Antibody mutations against a molybdopterin synthase sulfur carrier subunit

The starting design is an antibody Fv whose heavy chain (HC) and light chain (LC) both sit against the sulfur carrier subunit of molybdopterin synthase from Alphaproteobacteria. Every structure here is computed, and every statement about binding rests on a prediction of the interface rather than a measurement.

Target sequence: MADILYFGRLSDVTGKDSEKLDIPAAITDTAALRRWLDEEKSADGAFLDKSVRLAINNEIVVDPHPVSRSDEIAFMPPVGGG

Starting design: VH: EVKLHQSGAELVNPGASVKISCKAPGYSYTSPITEWVKQRPGHGLEWIGEINTKKDKINYNEKFKDKATFTADTSSNTAYMQLSSLTSDDSAVYYCAKDYGVYWGQGTTVTVSS VL: DIELTQSPSSMYASLGERVTITCKASQDIDNRLNWFQQKPGKSPKTLIYHADYLNDGVPSRFSGSGSGQDYSLIISSLEFEDMGIYYCLQLREKPYTFGGGTKLELK

Predicted structure:
């Protein structure tokens, strides 16, 4: 199972700061992951906003980037300003 | 590369019904939402509606709610659209799409003879 | 219903030219806009989704930009295989709607 961390406004969108999810085996990169999570959480595009940065196992990545079902994946919108 | 496979071309009489299938590959994940689109020469593209098999929700474009009926078989990753009471205005190419419109089927040509 | 107005409706361009096609929505669609290409007798091929995501397998010469009501598809250096019709599609509000298309022809 992957560990998914939701920062900033994404914790409000999902109602969680983190969770463990079984990512489908067909979801192999971050671009596909964003689409899958957006649909899974009914997030209305919040995960597709490119200002939301991703970190895989504490390394910031750029779409598309490989993901695996055991990764720690952090979704980090811009924080700070209101 | 994900490809949606649609059923073959149909030549039908006015007043008949047809059922178009759209199969997603079982080895690749796609969204539980299937979109259906109509394309006629000179009329552009029109969204017919969608079926969400995860939320058990169907949304029809009001123009097509008495024309189209959506069903799905999740065990086979297949969505269906039935078109009823066919007229010449229903002659078109019909497409399915999935995953925020990222994947398209190859199209199904329906020809309603007069 | 959200109306999408594409410009131009058709154009001629030379190989290697930078091409820009625009799509204006009748209201804010918050980047829920796709661009797809269709060649005669072929199915649509999505190039860009969510305004600026490059679809897998699409050459990097394609890009999308814009926000709110105003969106653009850009081909940085036109190639012969880029001839066809380009459409925008909004996925913000149902019924989902399409632009009228832009036919791109070699000069």
């Amino acid at each position: 199972m992957a560990d998914i961390l939701y920062f900033g406004r994404l914790s409000d969108v999902t109602g969680k700061d983190s969770e463990k999810l079984d990512i489908p085996a067909a979801i192999t990169d971050t671009a596909a992951l964003r689409r899958w999570l957006d649909e899974e959480k009914s997030a209305d595009g919040a995960f597709l906003d490119k200002s939301v940065r991703l970190a895989i196992n504490n390394e910031i990545v750029v779409d598309p980037h490989p993901v695996s079902r055991s990764d720690e994946i952090a979704f980090m919108p811009p924080v700070g300003g209101g | 590369e994900v490809k949606l496979h649609q059923s073959g071309a149909e030549l039908v009489n006015p007043g008949a019904s047809v059922k178009i299938s759209c199969k997603a590959p079982g080895y690749s994940y796609t969204s539980p939402i299937t979109e259906w689109v109509k394309q006629r020469p000179g009329h552009g593209l029109e969204w017919i509606g969608e079926i969400n098999t995860k939320k058990d929700k169907i949304n029809y474009n009001e123009k097509f709610k008495d024309k189209a009926t959506f069903t799905a078989d999740t065990s086979s990753n297949t969505a269906y659209m039935q078109l009823s009471s066919l007229t010449s205005d229903d002659s078109a190419v019909y497409y399915c799409a999935k995953d925020y419109g990222v994947y398209w089927g190859q199209g199904t040509t329906v020809t309603v003879s007069s | 219903d959200i109306e999408l107005t594409q410009s131009p409706s058709s154009m001629y361009a030379s190989l290697g030219e930078r091409v820009t096609i625009t799509c204006k929505a009748s209201q804010d669609i918050d980047n829920r806009l796709n661009w797809f290409q269709q060649k005669p007798g072929k199915s649509p091929k999505t190039l860009i989704y969510h305004a600026d995501y490059l679809n897998d397998g699409v050459p990097s010469r394609f890009s999308g930009s814009g926000s709110g009501q105003d969106y653009s598809l850009i081909i940085s250096s036109l190639e012969f295989e880029d001839m066809g019709i380009y459409y925008c599609l909004q996925l913000r509000e149902k019924p989902y709607t399409f632009g009228g298309g832009t036919k791109l022809e070699l000069k």

Numbering is sequential along each chain, not by an antibody scheme, and residues without an HC or LC label are the target's. The Fv straddles the helix carrying Arg35, which meets HC Asp99, Tyr100 and Val102 from CDR-H3 and LC Tyr49 from the framework. On one side, HC Tyr29 lies against Pro24, Ile27 and Trp36, while CDR-H2 reaches Glu40 and Ser42. On the other, the LC loops follow the stretch from Asp44 to Lys50. Each trial mutates the best design so far, called the reference, and is compared with it.

1. LC Y49S replaces a tyrosine that lies against Arg35 and hydrogen bonds to it. The mutation is predicted to be strongly deleterious and is dropped. The variant cannot be placed on the target with confidence. Serine keeps a hydroxyl, but probably lacks the reach and the flat surface needed to hold the arginine.

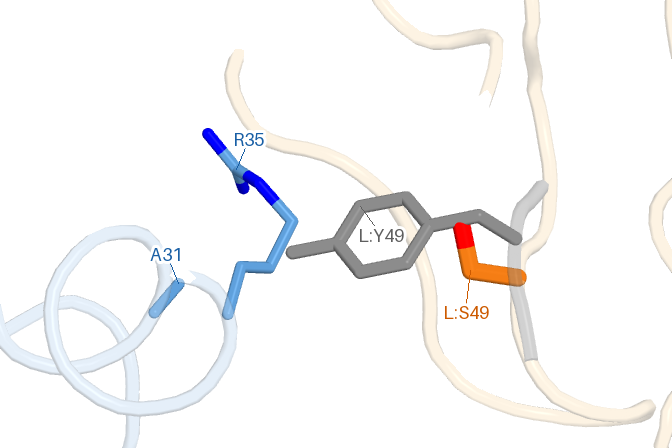
LC Y49S overlaid on the reference pose near Ala31 and Arg35, with the old side chain gray, the new one orange and target residues blue. Dashes in these pictures mark polar contacts in a single prediction; some don't hold up in repeat predictions, and the text doesn't count them.

2. HC T30V changes a CDR-H1 threonine that has no consistent contact with the target. It is predicted to be beneficial, and the variant becomes the reference. The valine makes no consistent contact either, and HC Tyr29 loses its touch on Ile27, so the contacts do not explain the gain.

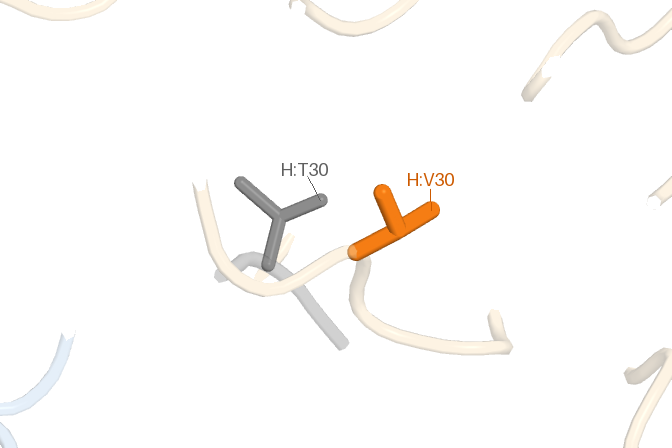
HC T30V, with no target residue near enough to draw.

3. HC Y29H and S31K replace the tyrosine resting on Pro24 and Trp36 and a serine that hydrogen bonds to Glu39. Together they are predicted to be neutral, so the reference stands. HC His29 makes no lasting contact, but HC Lys31 lies against Trp36 and HC Val30 picks up Pro24 and Ile27. The loop seems able to cover this nonpolar patch in more than one way.

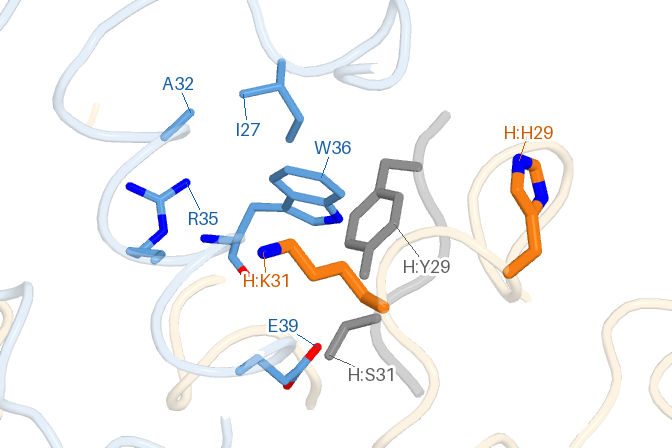
HC Y29H and S31K near Ile27, Trp36 and Glu39, with the old binder overlaid on the new pose.

4. LC R32W and Y49F alter an arginine that engages Asp44 through a salt bridge and a backbone hydrogen bond, and the tyrosine that holds Arg35. The prediction is strongly deleterious, and neither is kept. No reliable pose emerges. One mutation removes a charge and the other a hydroxyl, and either loss, or the bulk of tryptophan, could be responsible.

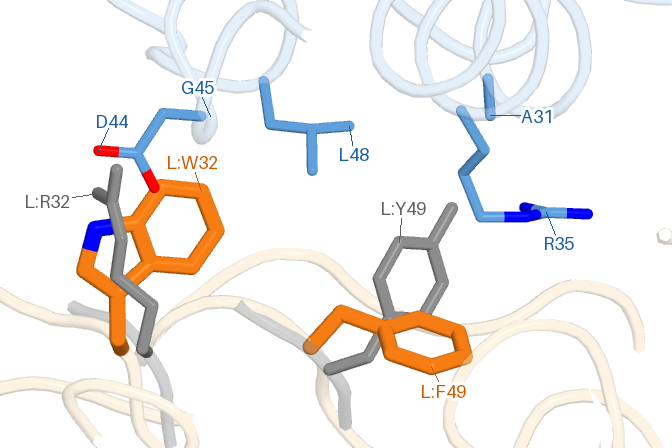
LC R32W and Y49F overlaid on the reference pose near Arg35, Asp44 and Gly45.

5. HC P32I and D99S replace a proline touching Glu39 and an aspartate that forms a salt bridge with Arg35 while sitting close to Glu39. This pair is predicted to be strongly beneficial and gives a new reference. HC Ile32 still rests on Glu39, and HC Ser99 hydrogen bonds to Arg35. Glu39 also gains a hydrogen bond from the backbone of HC Ile33 and contact with HC Tyr100. Plausibly serine satisfies the arginine without repelling the glutamate, while losing the proline lets the loop settle, though the two effects are not separated.

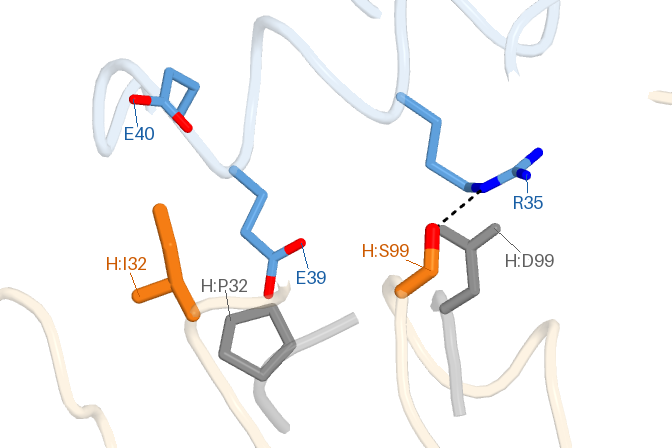
HC P32I and D99S beside Arg35, Glu39 and Glu40.

6. HC Y29S, S31F and T53S come with LC Y53N. In the reference, HC Tyr29 covers Ile27 and Trp36, HC Ser31 grazes Glu39, and HC Thr53 has no regular contact. LC Tyr53 touches Ala31, Arg34, Leu48 and Lys50 and hydrogen bonds to the Leu48 backbone. The set is predicted to be beneficial, and all four are carried forward. The pose shifts, and HC Phe31 now lies against Ile27, Arg35, Trp36 and Glu39, with HC Val30 adding Pro24 and Trp36. Neither new serine engages the target, while LC Asn53 keeps the backbone bond and the Lys50 contact. Better cover of the nonpolar patch may outweigh the hydrogen bonds lost to Arg35 and to the backbone of Glu39 and Glu40.

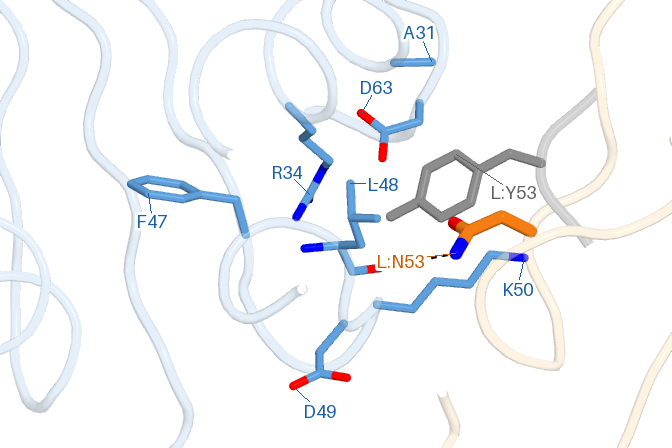
LC Y53N beside Ala31, Arg34, Leu48 and Lys50.

7. HC Y100F and LC R32S act on opposite sides of the footprint. The tyrosine lies against Arg35, Asp38, Glu39 and Leu48 and hydrogen bonds to Asp38, while the arginine touches Gly45 and bonds to the Asp44 backbone. The combination is predicted to be strongly deleterious and is discarded. Its position on the target is uncertain. Phenylalanine cannot donate a hydrogen bond and serine is probably too short to reach Asp44, so two polar anchors may go at once.

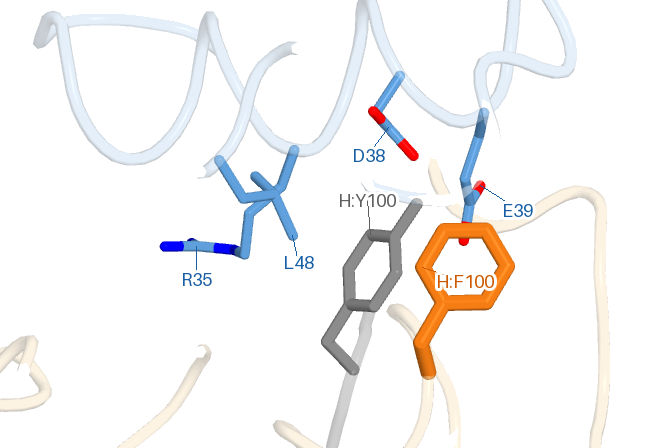
HC Y100F overlaid on the reference pose among Arg35, Asp38, Glu39 and Leu48.

8. HC V30I and S99Y are combined with LC H50I and L91Y. HC Val30 covers Pro24, Ile27 and Trp36, and HC Ser99 bonds to Arg35. LC His50 touches Gly45, Leu48 and Asp49, hydrogen bonding to the last, and LC Leu91 only brushes Asp44. A strongly deleterious prediction leaves the reference in place. There is no dependable pose to inspect. Crowding beside Arg35 and loss of the histidine's hydrogen bond are both candidate causes.

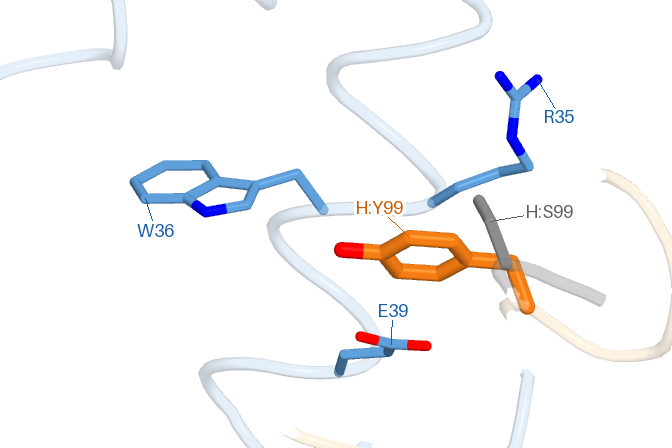
HC S99Y overlaid on the reference pose near Arg35, Trp36 and Glu39.

9. HC D56G removes a CDR-H2 side chain with no settled target contact. It is predicted to be neutral and is not adopted. Glycine makes no contact either. The salt bridge from LC Arg92 to Asp44 disappears without evident cost, which suggests that it contributes little.

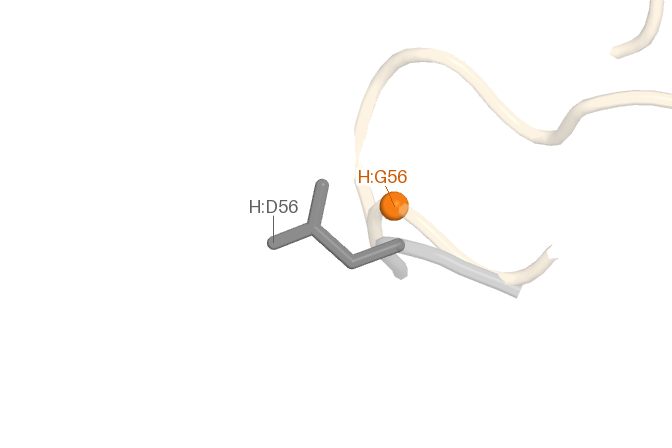
HC D56G, with no target residue within drawing distance.

10. HC K55N replaces a lysine that hydrogen bonds to Ser42. Here the prediction is neutral, and the lysine stays. Asparagine does not maintain the contact, so this bond at the rim is probably dispensable, as exposed bonds competing with water often are.

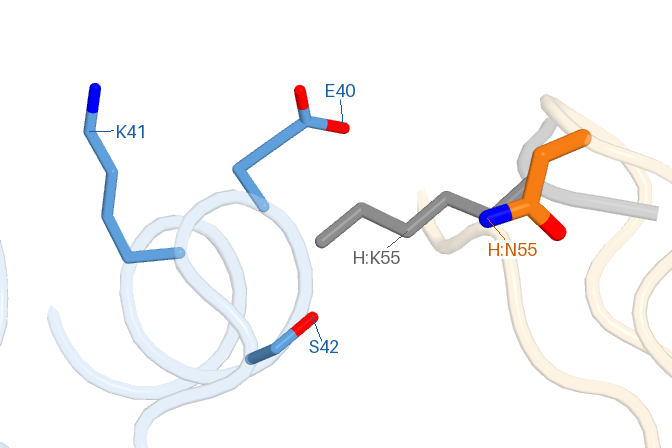
HC K55N near Glu40, Lys41 and Ser42.

11. HC K54G and G101F are made with LC Y96R. Of the old residues, only HC Lys54 consistently meets the target, in a salt bridge with Glu40. The three together are predicted to be beneficial and enter the reference. None of the new residues holds a target contact, but HC Tyr103 regains a hydrogen bond to Arg35, and HC Tyr100 trades packing on Glu39 for a bond to its backbone. The gain may come indirectly from a reseating of CDR-H3, and no single mutation can be credited.

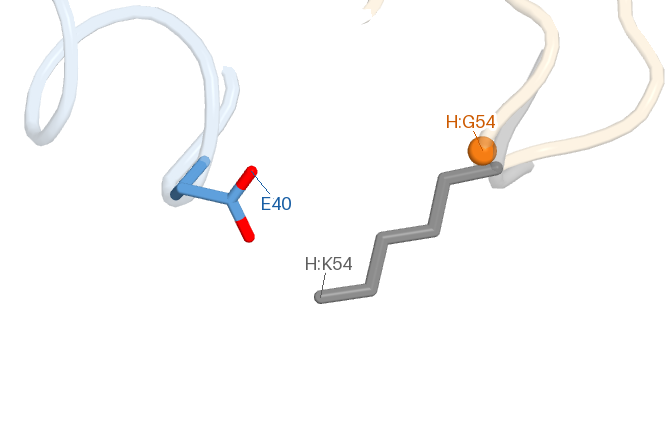
HC K54G beside Glu40.

12. HC Y27F and I33V accompany LC R32Y and D52W. HC Tyr27 skims Ala26, HC Ile33 rests on Glu39, LC Arg32 holds Asp44 and Gly45, and LC Asp52 lies against Lys50 with a backbone hydrogen bond. The variant is set aside, as the set is predicted to be strongly deleterious. Much of the contact survives, with LC Tyr32 even reproducing the arginine's interactions. However, LC Trp52 lacks the bond to Lys50, LC His50 loses Gly45 and its bond to Asp49, and HC Tyr100 loses its bond to Glu39. The larger rings may disturb how the LC sits.

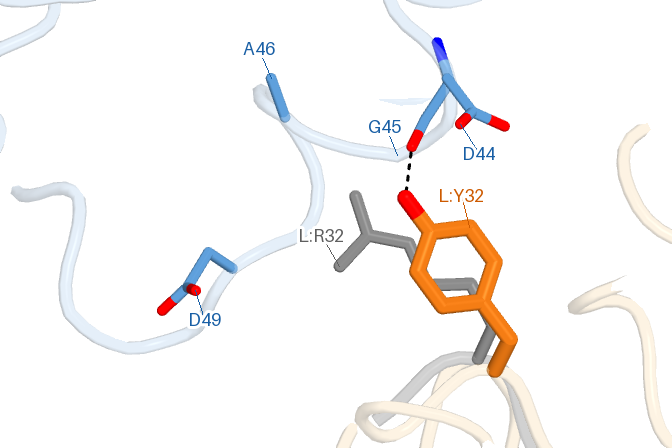
LC R32Y near Asp44, Gly45, Ala46 and Asp49.

13. HC V30I and F31S change the valine over Pro24, Ile27 and Trp36 and the phenylalanine spanning Ile27, Arg35, Trp36 and Glu39. They are predicted to be deleterious and are not retained. Isoleucine keeps the valine's partners, whereas serine offers only a hydrogen bond to Glu39. The missing ring is the likelier cause.

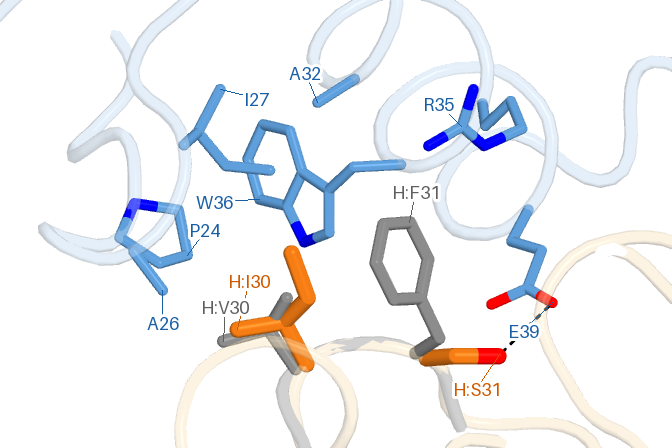
HC V30I and F31S facing Pro24, Ile27, Arg35, Trp36 and Glu39.

14. HC Y100E, HC V102I and LC Y49F all replace residues lying against Arg35. HC Tyr100 also touches Leu48 and bonds to Asp38 and the Glu39 backbone, and LC Tyr49 bonds to Arg35 itself. The predicted effect is strongly deleterious, and the reference is unchanged. No convincing pose is found. Glutamate would bring negative charge beside Asp38 and Glu39 just as Arg35 loses a hydrogen bond partner, though neither effect is isolated.

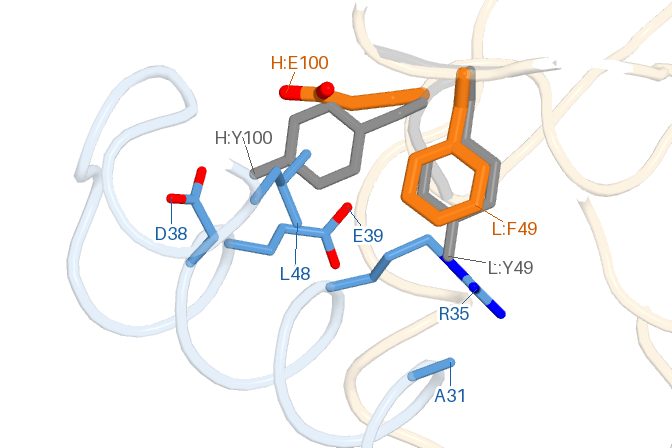
HC Y100E and LC Y49F overlaid on the reference pose around Arg35, Asp38, Glu39 and Leu48.

15. HC V30L and V102D are joined by LC H50K and L91S. The valines rest on the Trp36 patch and on Arg35 respectively, the histidine spans Gly45, Leu48 and Asp49, and the leucine brushes Asp44. These mutations are predicted to be strongly deleterious, and none is kept. In a shifted pose, HC Leu30 misses Trp36, LC Lys50 touches only Asp49, and LC Ser91 is out of contact. HC Asp102 meets Arg35 without forming a salt bridge, while HC Ser99 and Tyr100 both let go of that arginine. Charges that look complementary apparently do not make up for the lost fit.

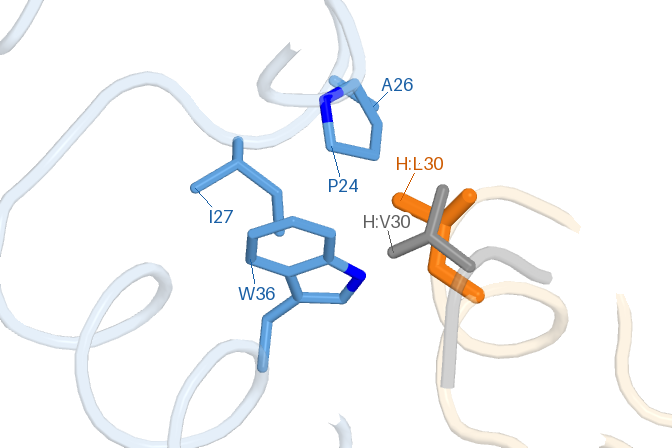
HC V30L near Pro24, Ala26, Ile27 and Trp36.

16. HC Y27F, LC Y49N and LC D52E replace the tyrosine skimming Ala26, the tyrosine holding Arg35 and the aspartate whose backbone bonds to Lys50. Predicted to be strongly deleterious, the set is dropped. HC Phe27 rests on Ala26 and LC Arg32 gains a salt bridge with Asp49, but LC Asn49 loses Arg35 and LC Glu52 touches Lys50 without the bond. Given trial 1, losing LC Tyr49 could be explanation enough.

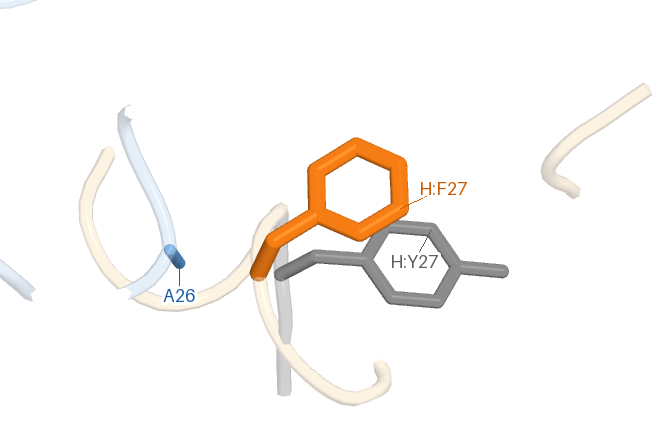
HC Y27F beside Ala26.

17. HC F31S alone removes the ring lying across Ile27, Arg35, Trp36 and Glu39. This is predicted to be deleterious, so the phenylalanine remains. Serine again hydrogen bonds to Glu39 and leaves the other partners untouched. The result resembles trial 13, which suggests that HC V30I mattered little there and that the ring's packing is worth more than this hydrogen bond.

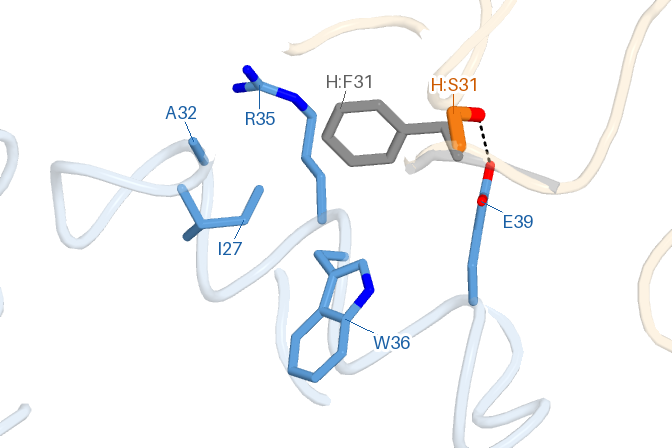
HC F31S near Ile27, Arg35, Trp36 and Glu39.

18. LC R32S alone shortens the side chain that touches Gly45 and bonds to the Asp44 backbone. The mutation is predicted to be deleterious and is not taken up. Serine holds no contact, and LC His50 loses its bond to Asp49, so a long side chain here probably steadies the neighboring contacts too. The penalty is smaller than in trial 7, hinting that HC Y100F added harm of its own, although the reference has changed since.

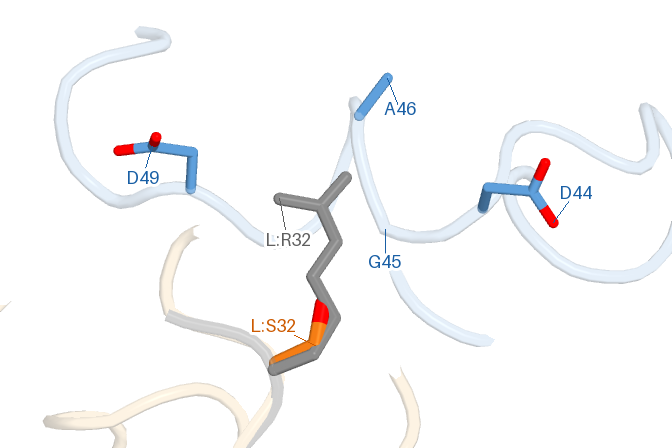
LC R32S near Asp44, Gly45, Ala46 and Asp49.

The best design is the one from trial 11. It carries HC Y29S, T30V, S31F, P32I, T53S, K54G, D99S and G101F, with LC Y53N and Y96R. Its interface is modelled with confidence, and it is predicted to bind far better than the starting design.

Final design: VH: EVKLHQSGAELVNPGASVKISCKAPGYSSVFIITEWVKQRPGHGLEWIGEINSGKDKINYNEKFKDKATFTADTSSNTAYMQLSSLTSDDSAVYYCAKSYFVYWGQGTTVTVSS VL: DIELTQSPSSMYASLGERVTITCKASQDIDNRLNWFQQKPGKSPKTLIYHADNLNDGVPSRFSGSGSGQDYSLIISSLEFEDMGIYYCLQLREKPRTFGGGTKLELK

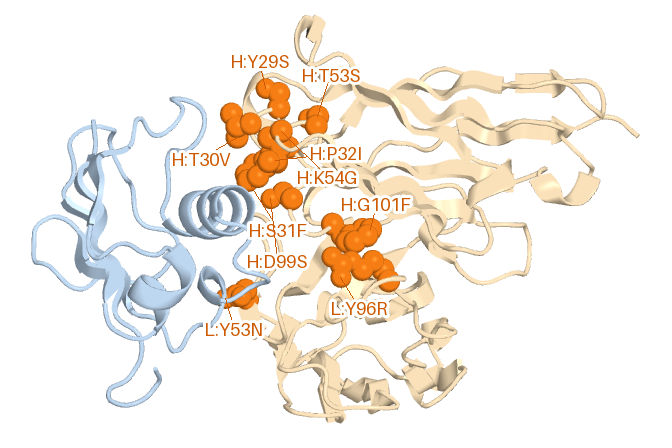
The whole final complex, with the target pale blue, the binder pale orange and side chains that differ from the start as orange spheres.

The predictions favor a binder that surrounds Arg35 with uncharged partners: hydrogen bonds from HC Ser99, HC Tyr103 and LC Tyr49, and packing from HC Tyr100 and Val102. Every variant lacking LC Tyr49 or HC Tyr100 fares much worse, though only LC Y49S is tested alone. Both positions seem to need a ring with a hydroxyl, which at HC 100 serves Asp38. Acidic residues in this part of CDR-H3 look unfavorable, probably because Asp38 and Glu39 lie so near.

The patch formed by Pro24, Ile27 and Trp36 favors nonpolar cover, best supplied by an aromatic ring at HC 31 beside a branched side chain at HC 30, with HC Ile32 and Ile33 resting on Glu39. Along Asp44 to Lys50, the predictions favor a long hydrogen bond donor at LC 32, and the best design keeps histidine, aspartate and asparagine at LC 50, 52 and 53. Rim contacts to Glu40 and Ser42 appear expendable. The changes to avoid are shrinking HC Phe31 or LC Arg32 to serine, stripping the tyrosines around Arg35 and, less certainly, forcing bulk or new charge into the center of the interface.